# Tuning a helical minibinder against a DUF4376 protein

A tryptophan sits on a strand at this binding site, among loops and a helical stretch rich in small, greasy side chains. It belongs to our target, a DUF4376 domain-containing protein from Sphingomonadaceae.

Target sequence: MMYLVFGCDPVGDRVLWEEDEVHGNTMSVSLPPDLVTDMLAWNEQMAGAVLATAEATSALARLNSDGANLAKRIAAAVPGGAKVRFLSE

The binder is a 90-residue minibinder that meets the target mainly through its second and third helices.

Starting binder: SREEEVKRELRRVRSRLLAKLEGPSREGFEEEAELVERSALYILMRSFIRLMAEVEENPSPEVLDKAEKALEKLRKAEESLRESIRRAAQ

Modelled complex:
Amino acid sequence: MMYLVFGCDPVGDRVLWEEDEVHGNTMSVSLPPDLVTDMLAWNEQMAGAVLATAEATSALARLNSDGANLAKRIAAAVPGGAKVRFLSE
Amino acid sequence: SREEEVKRELRRVRSRLLAKLEGPSREGFEEEAELVERSALYILMRSFIRLMAEVEENPSPEVLDKAEKALEKLRKAEESLRESIRRAAQ
Repeated sequence: MMYLVFGCDPVGDRVLWEEDEVHGNTMSVSLPPDLVTDMLAWNEQMAGAVLATAEATSALARLNSDGANLAKRIAAAVPGGAKVRFLSE
Repeated sequence: SREEEVKRELRRVRSRLLAKLEGPSREGFEEEAELVERSALYILMRSFIRLMAEVEENPSPEVLDKAEKALEKLRKAEESLRESIRRAAQ
């Protein structure tokens, strides 16, 4: 059982990491390519919404909902199981 | 060295972001705009802390390439954030 965190990385692509990682190192987890693509597409949109601030209120709500759903998909895709915490913004 | 130059620039960015997060509230800013700015700065700081850790652990050419791209993205992100905050404060 892995304990993972899924959240936005506005300057890179490190959107998934182990909750206990002291080094801040992002561990690679083997995930289906289409799921990885959706995770990175989400990251691009969320990064843009976060930096657009006052103009992004409804986009943030939708993107937080999408992120929570992606966290469920990630947890279901990890061999051996995972609990994935989504960091909403 | 390239590794040391990247590490130095990342530390400079971290210090700049931290100063903005710990600084006093700006006079004339609406409370909502200031809260949104601090949220964006926190997310950027979290990303840079993790990037710095990756460079410290594995300063490979690939990781250094990513770090340099992240520094350029930050430059653009800071300008975009500054303009967004300026519009929100009107």

All structures and effects described here come from a prediction model, and real binding may differ. Each design mutates the running best, initially the starting binder, and is compared with it.

1. Does R46Y/K73Y/R87A damage binding to the target? Prediction: it does, severely. Binder Arg46 had hydrogen-bonded to the target's Cys8 backbone and formed a salt bridge with its Glu89, while Lys73 rested on target Val11 and Arg87 only grazed the target. Three positive charges vanish at once, and the model cannot place the variant reliably, so no single mutation can be blamed.

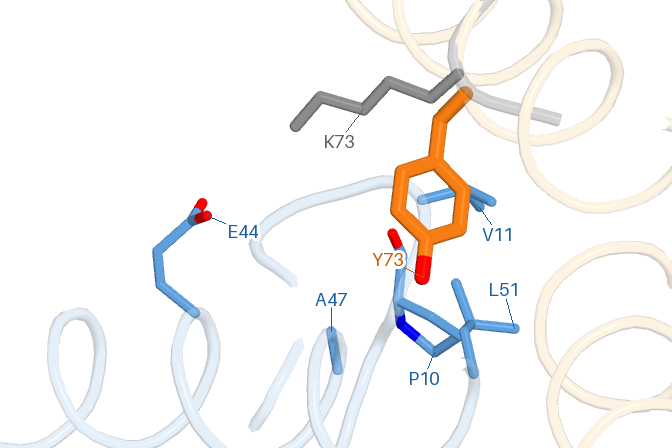
K73Y, with the variant laid onto the earlier pose near target Pro10, Val11 and Leu51, shows the old side chain in gray, the new in orange and target residues in blue. In every panel, a dashed line is a polar contact in that particular model; the description keeps to bonds found in a majority of the models.

2. Can you tell whether Y42R harms the interface? Prediction: no, it likely benefits binding greatly. Tyr42, on binder helix 2, had no lasting contact, whereas arginine forms a salt bridge with the target's Glu89. Binder Arg46 gives up its own bridge and bonds to that glutamate's backbone instead. The acidic end of the target chain seems to suit two arginines with separate jobs. This becomes the running best.

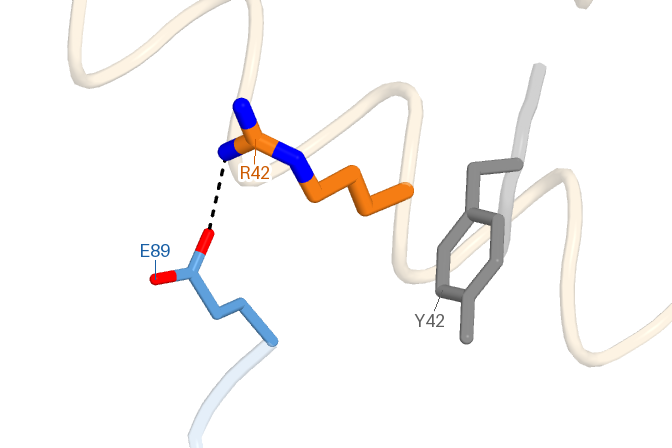
Y42R is shown with target Glu89.

3. Would the binder bind better or worse after L44I? Prediction: worse. Leu44 on helix 2 lies snugly against the target's Pro10 and Leu51, but isoleucine only brushes them. Branching closer to the backbone may fit poorly in these surroundings, and the binder keeps leucine.

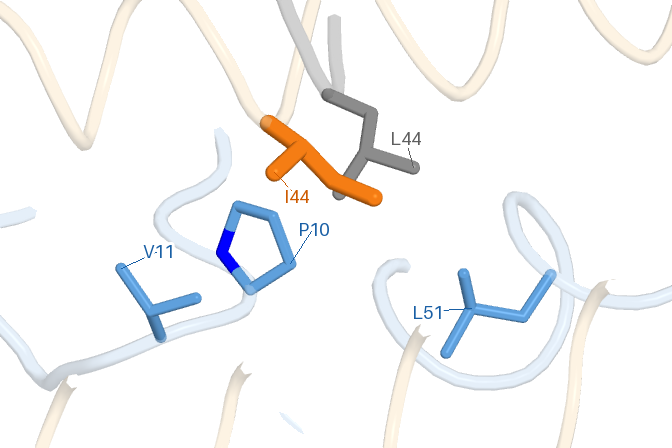
L44I is shown beside target Pro10, Val11 and Leu51.

4. After V36A/R46M/A70S, how well does the binder bind? Prediction: probably far less well. On helix 2, position 36 trades the target's Thr57 and Leu60 for Thr53. Met46 cannot make arginine's hydrogen bond to target Glu89 and hardly reaches Trp17 or Leu87. Ser70 on helix 3 adds a bond to the target's Val11 backbone, which apparently does not compensate.

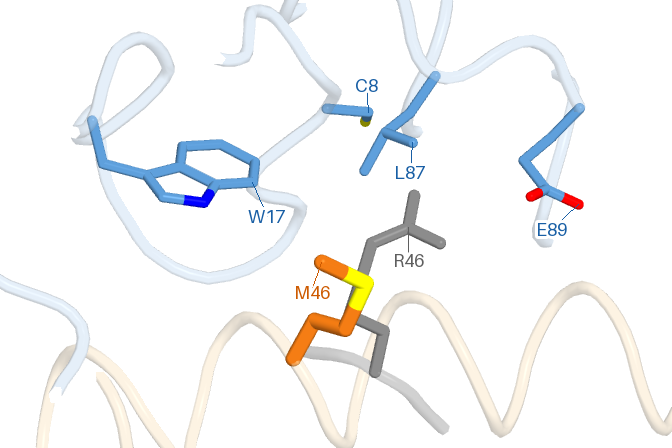
R46M is shown among target Cys8, Trp17, Leu87 and Glu89.

5. Does A40D/A53N/E54M raise binding? Prediction: no, it lowers it sharply. On helix 2, Ala40 had nestled against the target's Val50 and Thr53, Ala53 touched its His23, and Glu54 paired with its Arg14. A charge beside valine and a lost salt bridge are both plausible costs, but with no dependable pose these remain guesses.

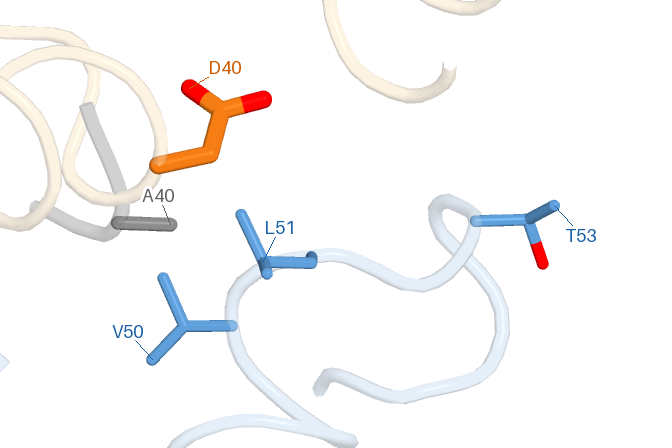
A40D is shown near target Val50, Leu51 and Thr53.

6. What is the verdict on K76P: tighter, looser or the same? Prediction: much looser. Neither residue holds a contact with the target, so the interface offers little explanation. Proline lacks the backbone NH that a helix needs and probably distorts binder helix 3.

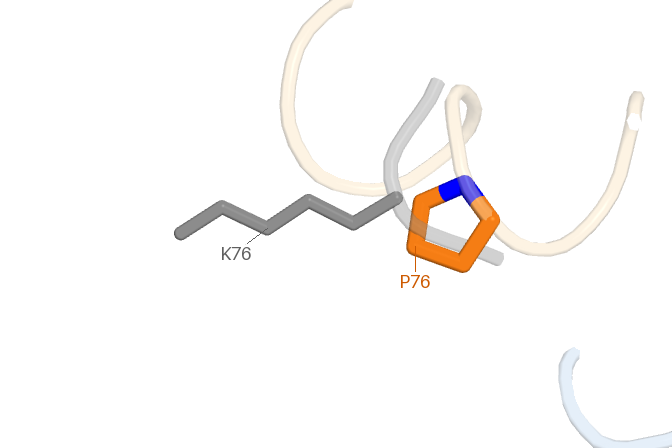
K76P is shown with the old binder laid onto the new pose and no target residue close enough to draw.

7. Does R46L damage binding? Prediction: yes, binding suffers badly. Binder Arg46 lies against the target's Trp17 and Leu87 and bonds to the Glu89 backbone, and leucine keeps none of this. This lone mutation suggests that the position needs both reach and a polar tip.

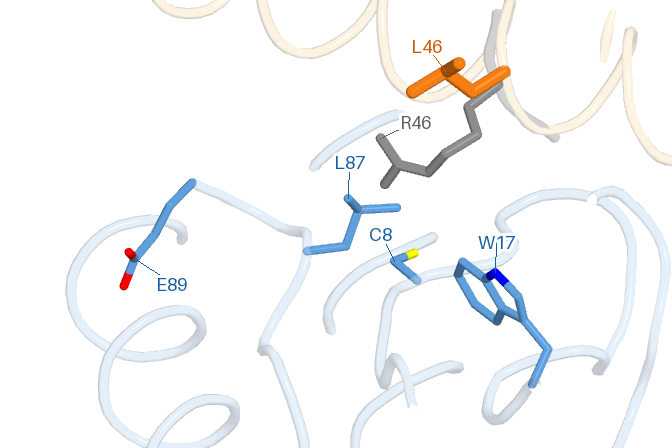
R46L is shown among target Cys8, Trp17, Leu87 and Glu89.

8. Can you tell whether S47K/R50I/A70L hurts the interface? Prediction: yes, binding likely suffers greatly. Binder Ser47 had hydrogen-bonded to target Asp9, Arg50 to the target backbone at Arg14 and Gly24, and Ala70 sat against target Val11. Two small residues grow and a versatile hydrogen-bond donor disappears. Crowding and lost bonds could both matter, though the model finds no convincing arrangement to inspect.

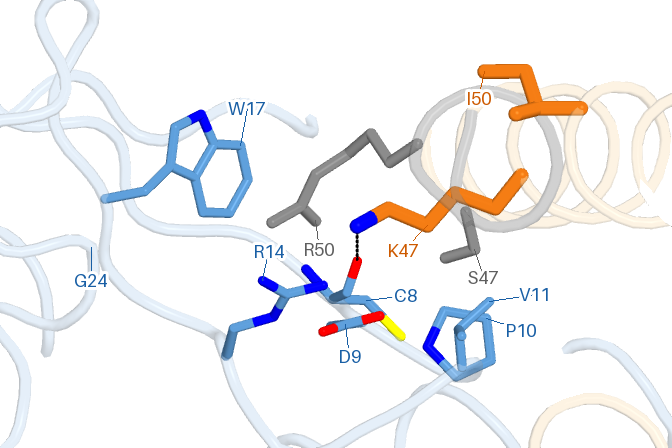
S47K/R50I is shown near target Asp9, Pro10, Arg14, Trp17 and Gly24.

9. Would binding be better or worse after E32A/I49S? Prediction: worse. Both sit on helix 2, where shortening Glu32 removes its contact with target Thr57, and position 49 has no steady partner before or after. Binder Arg46 also loses its bond to the target's Glu89 backbone, so the cost may be partly indirect.

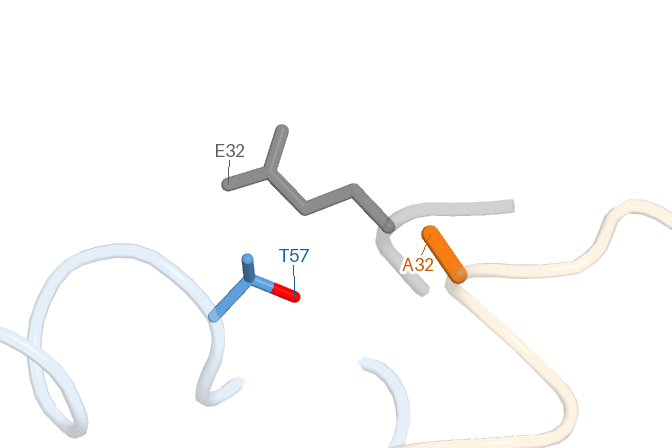
E32A is shown beside target Thr57.

10. After V36N, how well does the binder bind? Prediction: probably much less well. Binder Val36 leans on the target's Thr57 and Leu60, while asparagine settles on nothing. Further along the helix, Arg46 swaps its backbone bond to target Glu89 for a salt bridge. A polar amide seems a poor match for this largely nonpolar patch.

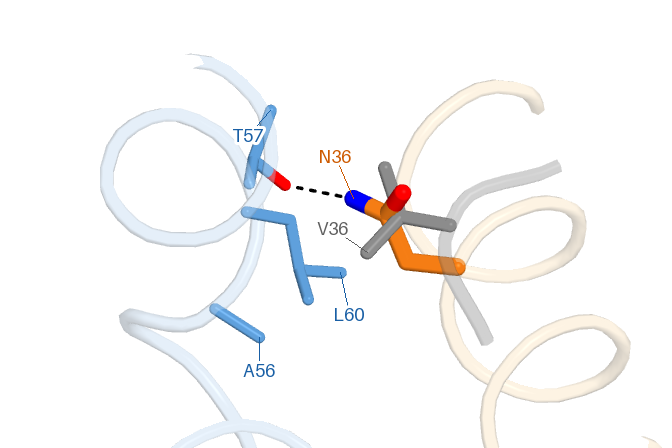
V36N is shown near target Ala56, Thr57 and Leu60.

11. Does E34D/A40N raise binding? Prediction: it does. Position 34 on helix 2 stays clear of the target. Asn40 keeps alanine's contact with target Val50 but not with Thr53, and binder Val36 leaves target Leu60. These contacts do not explain the gain, but both mutations enter the running best.

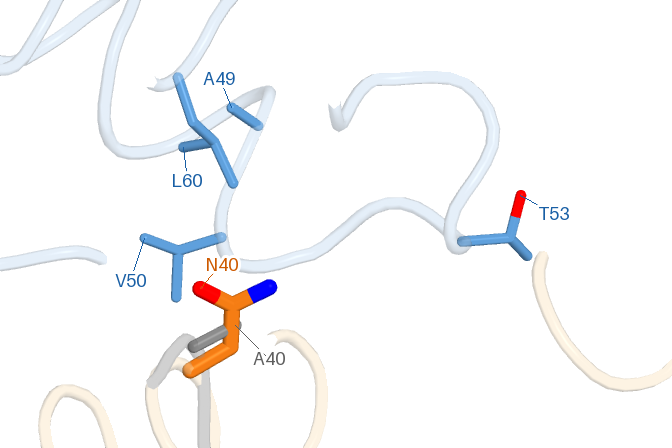
A40N is shown among target Ala49, Val50, Thr53 and Leu60.

12. Is binding tighter, looser or the same with E5R/F48L/L74Y? Prediction: much looser. Position 5, on helix 1, is away from the interface. The smaller Leu48 loses phenylalanine's contact with target Val11, which Tyr74 now touches instead. Binder Lys73 and Arg46 lose their bonds to the target backbone at Pro10 and Glu89. Removing the ring at 48 may unsettle the packing, though that mutation is not isolated.

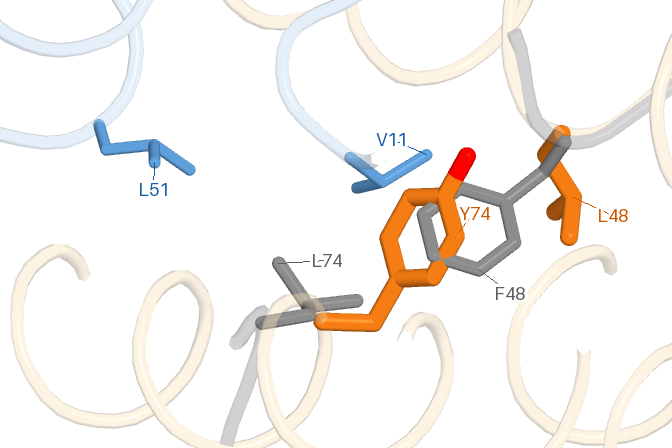
L74Y and F48L are shown with target Val11 and Leu51.

13. Does L74G damage binding? Prediction: it does, heavily. Leu74 on helix 3 only skims target Leu51, yet with glycine the binder loses the Arg42 salt bridge and the backbone bonds made by Arg46 and Lys73. Glycine removes bulk and makes a helix more flexible, so this position probably helps hold other residues in place.

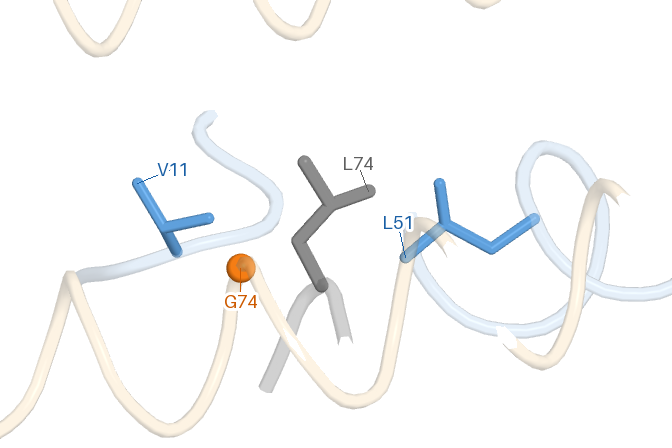
L74G is shown near target Val11 and Leu51.

14. Can you tell whether L74Y/L81Y damages the interface? Prediction: no, binding likely holds. On helix 3, Tyr74 makes only glancing contact with target Val11, and Tyr81 rests on target Thr53 as leucine did. There seems to be room for both rings but little reward, and the running best is unchanged.

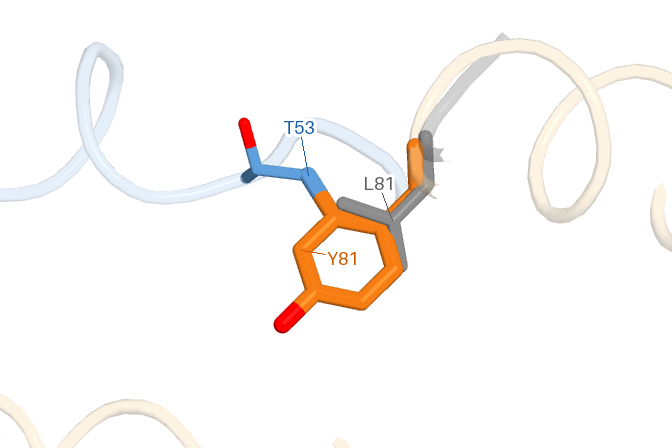
L81Y is shown beside target Thr53.

15. Would the binder bind better or worse after L44I/K66E/L74Y? Prediction: better. On helix 3, Lys66 had placed a positive charge near the target's Arg14. Glu66 forms a salt bridge there instead, although it lies near target Asp13 and binder Glu54 loses its own bridge. Ile44 now covers the target's Pro10, Val50 and Leu51, and Tyr74 settles on Leu51. The charge reversal is an appealing explanation, since L44I alone fared worse earlier, but it is never tested separately. All three join the running best.

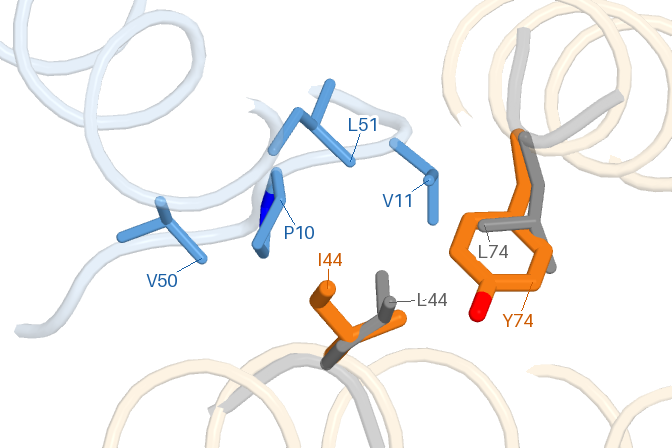
L44I and L74Y are shown with target Pro10, Val11, Val50 and Leu51.

16. After R46K/R50A, how well does the binder bind? Prediction: probably far less well. Binder Lys46 preserves the bond to the target's Glu89 backbone but loses Leu87. Binder Arg50 had bonded to the target backbone at Arg14, Val22 and Gly24 while lying against Trp17, whereas alanine merely touches His23. Dismantling that network is the likelier cost, though lysine may contribute.

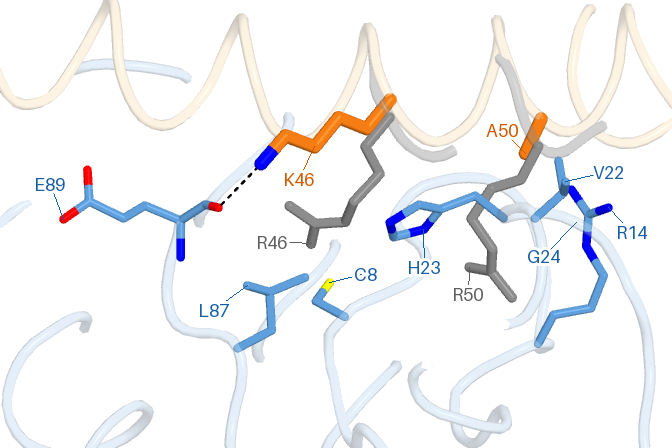
R50A and R46K are shown near target Arg14, Val22, His23, Gly24, Leu87 and Glu89.

17. Does E37Q raise binding? Prediction: no, binding is about flat. Glu37 on helix 2 touches target Thr53 and glutamine does not. Binder Asn40 also loses a hydrogen bond to that threonine's backbone, so these contacts look dispensable. The running best keeps glutamate.

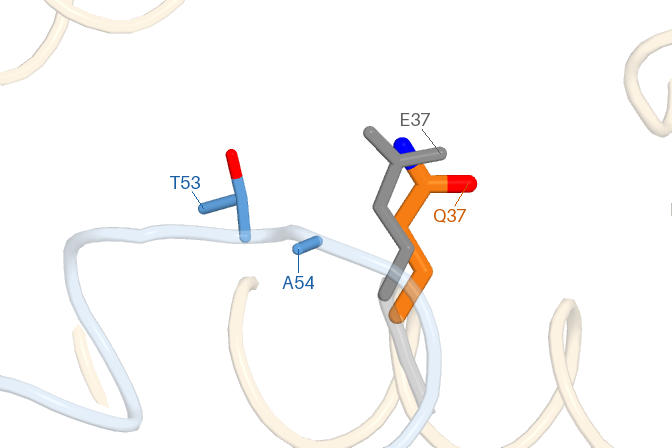
E37Q is shown with target Thr53 and Ala54.

18. What is the verdict on N40A: tighter, looser or the same? Prediction: looser. Binder Ala40 touches the target's Val50 and Thr53 but cannot make asparagine's bond to the Thr53 backbone. The reversal favors asparagine here, although design 17 shed the same bond without apparent cost, so it is probably not the whole reason.

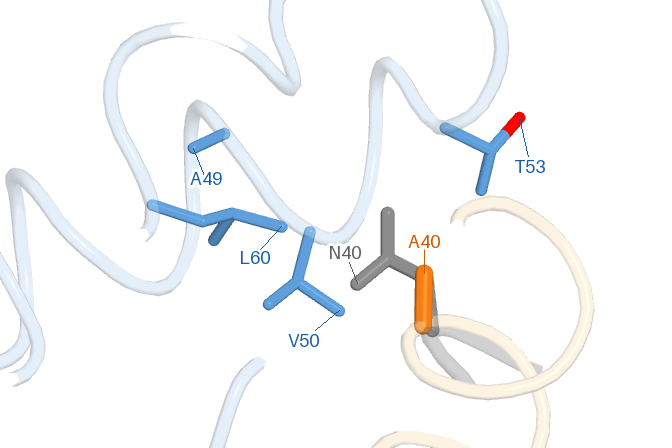
N40A is shown among target Ala49, Val50, Thr53 and Leu60.

The best design overall is design 15, carrying E34D/A40N/Y42R/L44I/K66E/L74Y. It is predicted to bind far better than the starting binder, and its interface is modelled with confidence.

Final binder: SREEEVKRELRRVRSRLLAKLEGPSREGFEEEADLVERSNLRIIMRSFIRLMAEVEENPSPEVLDEAEKALEKYRKAEESLRESIRRAAQ

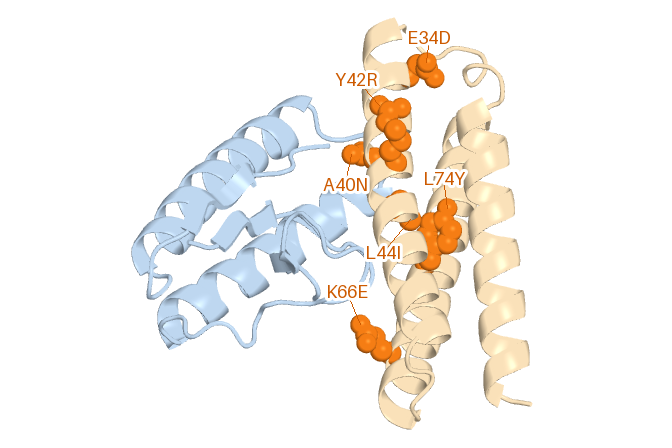
The whole final complex has the target in pale blue and the binder in pale orange, with side chains that differ from the start as orange spheres.

So what does this target want? The predictions favor arginines along binder helix 2. One at 42 pairs with the target's Glu89, and one at 46 reaches that residue's backbone and Leu87. A third at 50 binds the target backbone around Trp17, although it is only ever changed in company.

Over the target's Pro10, Val11, Val50 and Leu51, the predictions favor nonpolar packing from binder Ile43, Phe48 and position 44, where the choice of leucine or isoleucine seems to depend on context. They also favor valine at 36, asparagine at 40 and a bulky residue at 74. With less direct evidence, they support small residues at 47 and 70 and an acid at 66 facing target Arg14.

The changes they count against are shorter or uncharged replacements for the arginines, a polar amide at 36, and proline or glycine within helix 3, even where the original side chain has little contact with the target.